The target was an NlpC/P60 family protein from Elioraea sp., possibly a single domain of it.

Target sequence: MREATMREAPVTALRHPPPWCGEYVGIPFAERGRTREGCDCWGLVRLVLAERWRVRVPSCDLIYRDTEDVEAIATTFATAAARGWRRVSGPYWREGDVALFRVAGRPVHVGLIVGWPWMLHVERGIDAACDRIDGLRWARRLDSVWRHPELIP

Starting minibinder sequence: MSYREEFNRRYNRIVARFADNPVAMEKAERALEQVRNLPDDDDKSWKFAIGQLRYVARRAEADQ

Here is the predicted structure of the unmutated complex.
Amino acid sequence: MREATMREAPVTALRHPPPWCGEYVGIPFAERGRTREGCDCWGLVRLVLAERWRVRVPSCDLIYRDTEDVEAIATTFATAAARGWRRVSGPYWREGDVALFRVAGRPVHVGLIVGWPWMLHVERGIDAACDRIDGLRWARRLDSVWRHPELIP
Amino acid sequence: MSYREEFNRRYNRIVARFADNPVAMEKAERALEQVRNLPDDDDKSWKFAIGQLRYVARRAEADQ
């Protein structure tokens, strides 16, 4: 059972979020925000991927006016495979993966996995913070997890 | 006020306001655990933990 299928082992759960997340905790929510002065949910993910992993996700992949524009977020992830993103199953989720969540049945919220089970995310009215994907608020809302092609071994 | 004192003040306020909220209390206790052995001069780590407590309070307020 340890042959070629054991190249990627399940990720060990972290007790606490990685210390580097502190550079992003407290960034305020801002519609269409893409900077440390303010981010929406996708903007924070793009910022951190660029700064920490040097992964550049083009803005043209997501066209929306605000975080409540559910069609824009859903459309972005509907085309993710065509742009080379890989859907990833648990327990192989790792830092740099993007989690997509359903809110009121629609896939409208994203968080960046920073080390299982922790994500970095931002919501309207609440500054950026780390929270657990496996917690009561988020576990049942998880729709899918995606890995950028530059992070695929 | 030191970051330790600010953290403690925020932690005590969460306990006073949200003692009956088990999700908020679990998250506050995890933040307390995160700082248990931090040196007082580790400013970045203290600021991170304080930011997490602010999140706990704001999340708990939003869920009321």

All structures and binding outcomes described here were predicted by computation, and none was measured.

## Mutant 1

The binder mutation p.Asp63Tyr ranked far below the starting design, which remained the running best. Asp63, in helix 3, had formed a salt bridge with Arg137 in a target loop. A neutral tyrosine could not supply that pairing, which may explain why no reliable binding arrangement emerged.

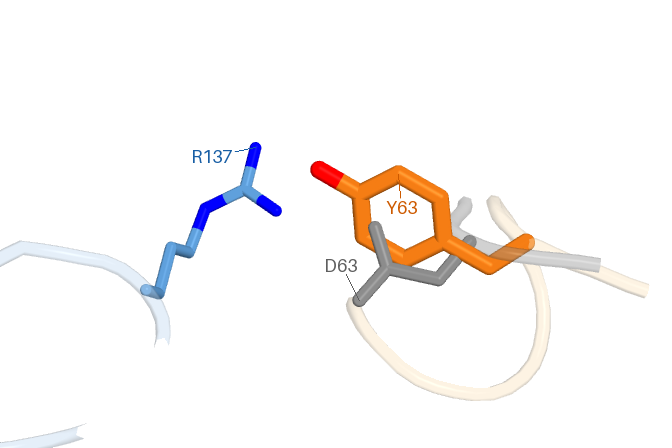
p.Asp63Tyr overlaid on the earlier pose near target Arg137, with the old side chain gray, the new one orange and target residues blue. These views use one predicted model apiece and draw its polar contacts as dashes; a bond that most other predictions lack is treated as absent in the text.

## Mutant 2

Together, p.Tyr55His and p.Arg58Tyr scored far lower. In helix 3, Tyr55 had hydrogen-bonded to target His121 and Asp131 and lain against Ile126 and Ala129, while Arg58 had touched Ile126 and paired with Asp127. The mutant could not be placed with confidence. Histidine's shorter reach, the lost positive charge or both could have been responsible.

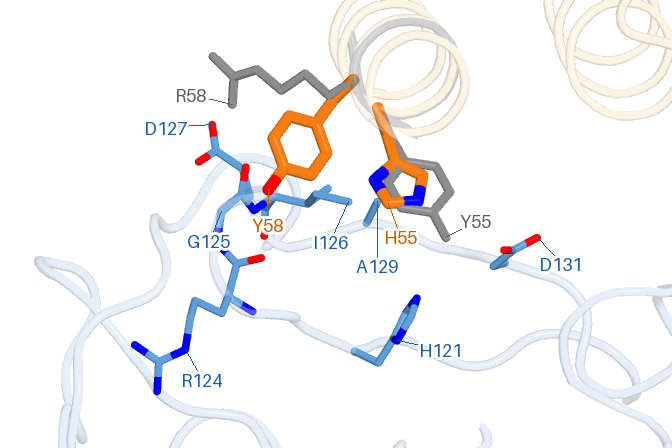
p.Tyr55His and p.Arg58Tyr overlaid on the earlier pose near target His121, Ile126, Asp127 and Asp131.

## Mutant 3

Combining p.Lys27Asp with p.Arg59Asp also ranked far lower. Lys27, in helix 2, had formed a salt bridge with target Asp131, and Arg59, in helix 3, with Glu123. Both mutations would set acid against acid, a plausible but shared cause of the uncertain pose.

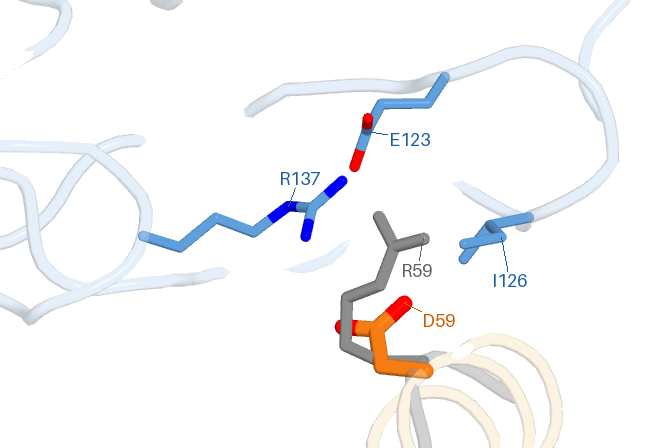
p.Arg59Asp overlaid on the earlier pose near target Glu123, Ile126 and Arg137.

## Mutant 4

On its own, p.Arg59Gln scored far below the running best. Besides pairing with target Glu123, Arg59 had rested against Ile126 and Arg137, despite sharing the latter's charge. Glutamine would remove that repulsion, yet gave no dependable pose, suggesting that arginine's reach and salt bridge mattered more.

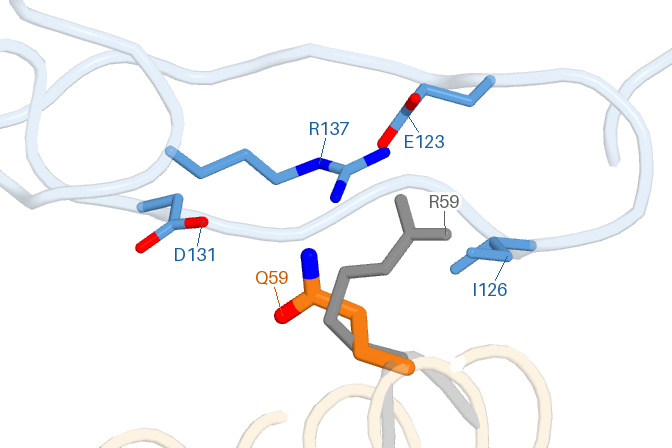
p.Arg59Gln overlaid on the earlier pose near target Glu123, Ile126, Asp131 and Arg137.

## Mutant 5

The charge reversal p.Arg59Glu ranked far lower too. Glutamate might in principle have paired with target Arg137, but the binder adopted a different pose in which Glu59 made no lasting contact. As with glutamine, losing the partner for target Glu123 was a likely cause.

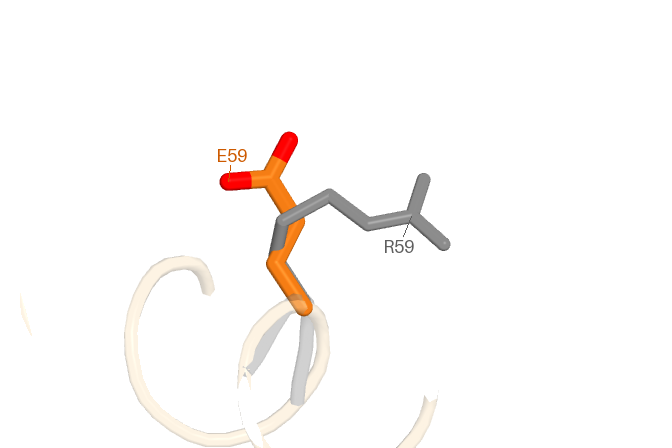
p.Arg59Glu, with the old binder overlaid on the new pose and no target residue close enough to draw.

## Mutant 6

With p.Glu33His, the design fell far below the running best. Glu33, in helix 2, had formed a salt bridge with target Arg15 and both hydrogen-bonded to and lain against His16. The mutant's position was unresolved, probably because a largely neutral ring could not replace the carboxylate's hold on this loop.

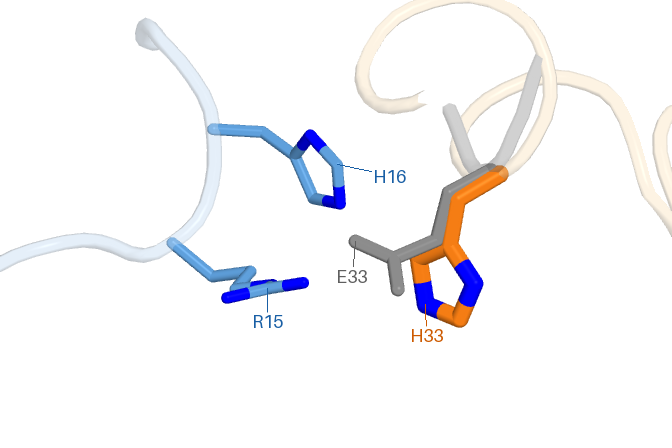
p.Glu33His overlaid on the earlier pose near target Arg15 and His16.

## Mutant 7

The pair p.Arg59Asp and p.Asp63Met scored far lower. It removed the binder's salt bridges to target Glu123 and Arg137, and no credible complex was predicted. Other substitutions at each position had already been costly alone, so either mutation might have sufficed.

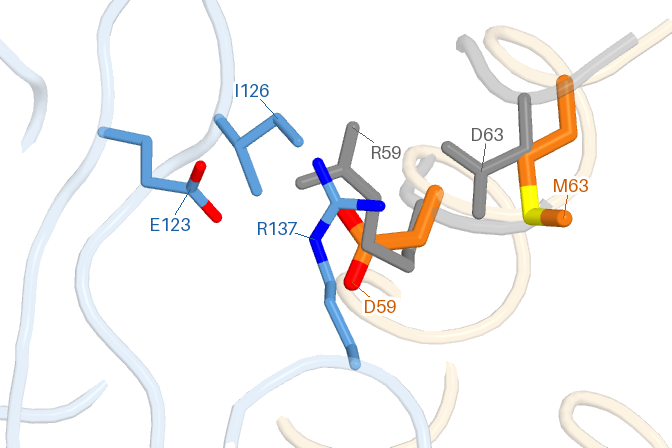
p.Arg59Asp and p.Asp63Met overlaid on the earlier pose near target Glu123, Ile126 and Arg137.

## Mutant 8

The mutant carrying p.Val23Ser and p.Arg58Lys ranked higher and became the running best, with both mutations carried forward. Val23, in helix 2, had only grazed target Leu136, and the smaller, polar serine made no consistent contact. Lys58 preserved arginine's charge, its packing against target Ile126 and its salt bridge with Asp127. These contacts did not explain the gain, and neither mutation could be credited separately.

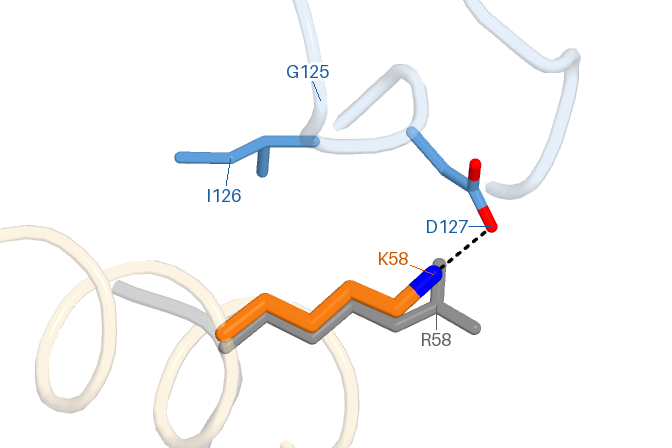
p.Arg58Lys beside target Gly125, Ile126 and Asp127.

## Mutant 9

Introducing p.Glu33Tyr and p.Phe48Ile put the design far below the new running best. Glu33 had held target Arg15 and His16, while Phe48, in helix 3, had covered Pro17, Pro19, Cys21, Gly22, Val25 and Cys130. No trustworthy pose remained. The lost charge and the loss of a broad ring on this mostly nonpolar patch were both plausible causes.

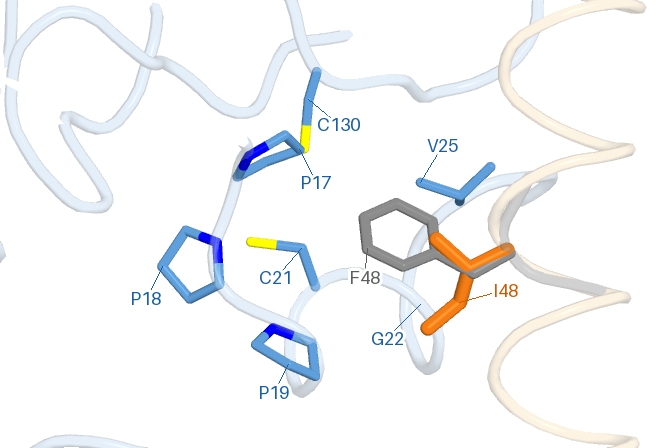
p.Phe48Ile overlaid on the earlier pose near target Pro17, Pro19, Cys21, Gly22, Val25 and Cys130.

## Mutant 10

The mutation p.Arg30Glu ranked lower. Arg30, in helix 2, had hydrogen-bonded to the backbone of target Arg15 and leaned on Trp118 and Arg132, close to the positive charges of both arginines. Glu30 lost the hydrogen bond but kept the packing and gained a salt bridge with Arg132. Elsewhere, binder Glu26 reached target Leu136, and binder Gln34 reached Pro17. These apparent gains left the decline unexplained, although a carboxylate may have been poorly suited to lying beside Trp118.

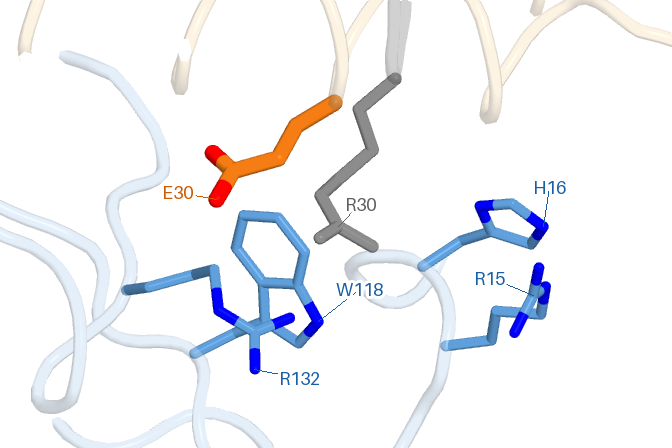
p.Arg30Glu beside target Arg15, His16, Trp118 and Arg132.

## Mutant 11

Paired, p.Gln52Glu and p.Arg54Leu scored far lower, with no convincing placement on the target. In helix 3, Gln52 had touched target Cys130 and hydrogen-bonded to its backbone, whereas Arg54 had no stable contact in the running best. Glutamate lacks glutamine's hydrogen-bond donor, which may have mattered, but a contribution from Leu54 could not be excluded.

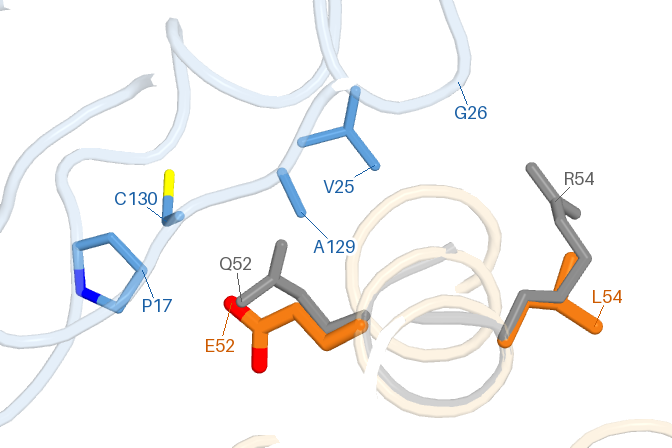
p.Gln52Glu and p.Arg54Leu overlaid on the earlier pose near target Pro17, Val25, Ala129 and Cys130.

## Mutant 12

The mutation p.Arg30Val scored above the running best and was carried forward. Valine gave up the hydrogen bond to target Arg15 and the contact with Arg132, but nestled against His16 and Trp118 without bringing a like charge near the arginines. Binder Gln34 gained contact with target Pro17, while Lys58 lost its salt bridge with target Asp127. Given the result with glutamate, the site appeared to prefer a compact nonpolar side chain to either charge.

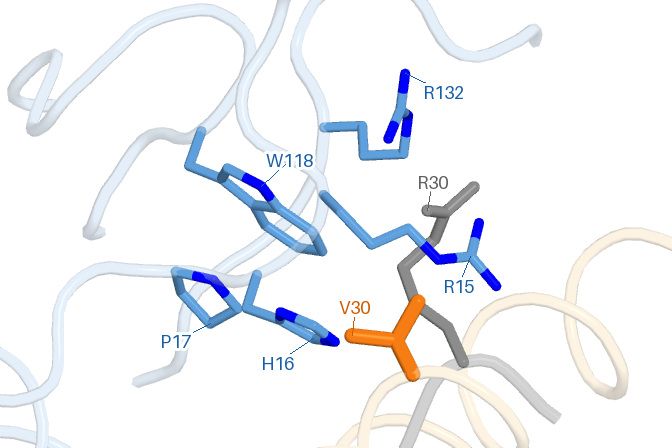
p.Arg30Val beside target Arg15, His16, Pro17, Trp118 and Arg132.

## Mutant 13

A mutant with p.Glu29Gly and p.Gln52Met ranked far lower. Glu29, in helix 2, had only brushed target Arg15, and glycine lost that contact. Met52 still touched target Cys130 but no longer hydrogen-bonded to its backbone. That loss, glycine's tendency to destabilize helices or both may have caused the drop.

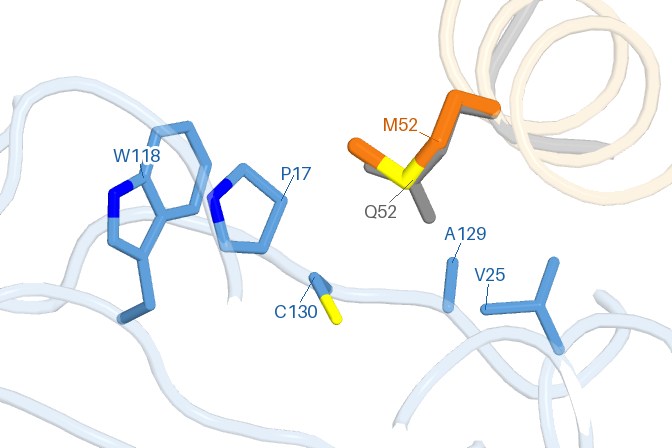
p.Gln52Met beside target Pro17, Val25, Trp118, Ala129 and Cys130.

## Mutant 14

The combination of p.Glu26Gln and p.Tyr55Phe scored far below the running best. Glu26, in helix 2, had by now formed a salt bridge with target Arg15, and Tyr55 still hydrogen-bonded to target His121 and Asp131. The mutations roughly preserved shape but removed a charge and a hydroxyl. No reliable pose followed, suggesting that at least one of these polar groups was needed.

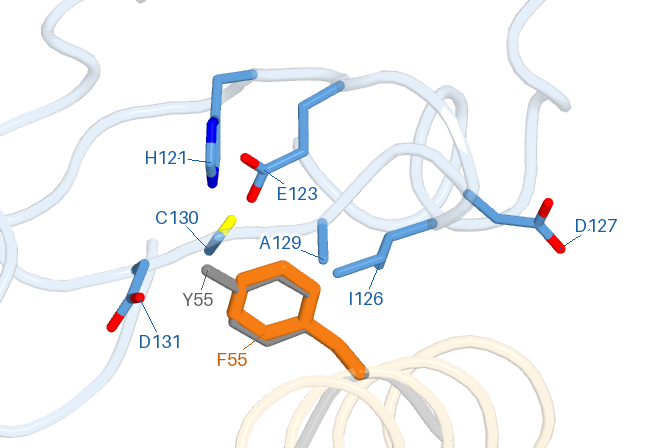
p.Tyr55Phe overlaid on the earlier pose near target His121, Ile126, Ala129 and Asp131.

## Mutant 15

With p.Glu29Thr, the design ranked about level with the running best, and the mutation was not retained. Threonine, like glutamate, made only glancing contact with target Arg15. The charge at this position therefore seemed dispensable.

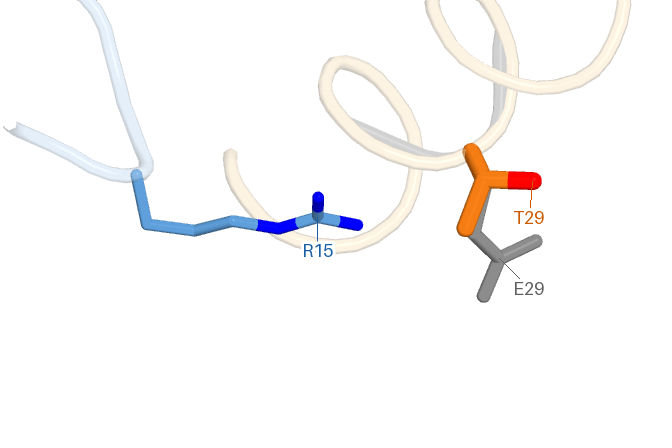
p.Glu29Thr beside target Arg15.

## Mutant 16

The single mutation p.Phe48Val ranked far lower. Valine still touched target Pro17, Pro19 and Cys21 but no longer reached Gly22, Val25 or Cys130. In helix 3, Lys47, Gln52 and Tyr55 gained contacts with target Gly22, Pro17 and Glu123, respectively. In helix 2, Val30 and Gln34 lost their packing on target His16 and Pro17, and Glu33 its hydrogen bond to His16. The large ring thus appeared both to fill its patch and to keep the neighbouring helix seated.

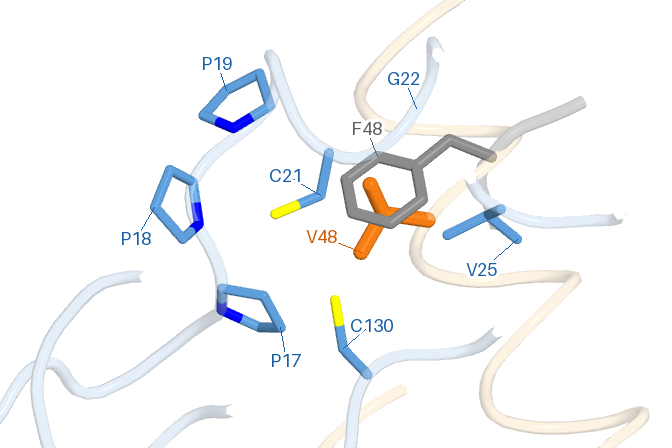
p.Phe48Val beside target Pro17, Pro19, Cys21, Gly22, Val25 and Cys130.

## Mutant 17

Together, p.Ser23Glu and p.Met25Gln scored about the same as the running best and were not kept. Neither original helix 2 residue had made persistent contact, nor did Gln25. Glu23 lay against target Gly135 and Leu136 and hydrogen-bonded to the Leu136 backbone, while binder Val30 gained contact with target Arg15. These additional contacts brought no net benefit.

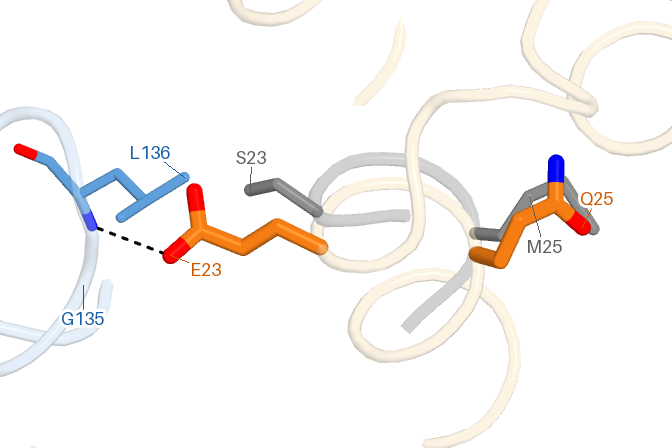
p.Ser23Glu and p.Met25Gln, with target Gly135 and Leu136.

## The final design

The overall best was mutant 12, carrying p.Val23Ser, p.Arg30Val and p.Arg58Lys. It ranked far above the starting design, and its interface was predicted with confidence.

Final minibinder sequence: MSYREEFNRRYNRIVARFADNPSAMEKAEVALEQVRNLPDDDDKSWKFAIGQLRYVAKRAEADQ

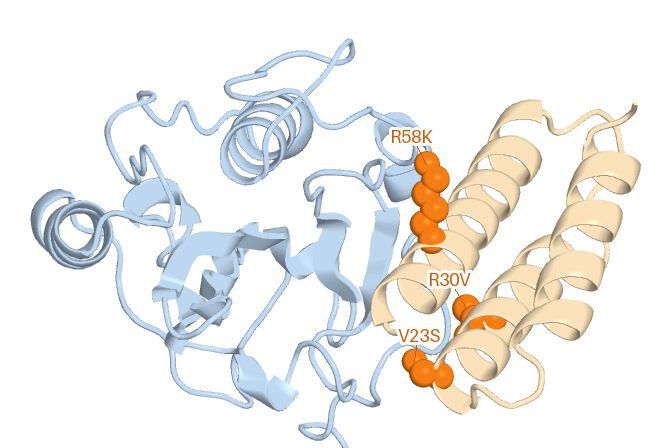
The final complex, with the target pale blue, the binder pale orange and side chains differing from the start as orange spheres.

The predictions favored a binder with nonpolar anchors flanked by matched charges. They called for a large aromatic ring at binder position 48, spanning the target patch from Pro17 to Val25 and Cys130, and a compact nonpolar residue at 30, against His16 and Trp118. Single mutations also supported binder Glu33 opposite target Arg15, Arg59 opposite Glu123 and Asp63 opposite Arg137.

On the weaker evidence of paired mutations, the predictions favored keeping the binder's Tyr55 hydroxyl for target His121 and Asp131, the Gln52 amide for the Cys130 backbone, Glu26 for Arg15 and Lys27 for Asp131. Binder Lys58 lay against target Ile126, and salt bridges from Lys44 to target Glu23 and Arg54 to target Asp127 completed the modelled interface, though none of these was tested alone.

Binder positions 23, 25 and 29 tolerated some polar substitutions. The changes to avoid, according to the predictions, were shrinking Phe48, placing a charge at position 30, and neutralizing or reversing the charges at 33, 59 and 63.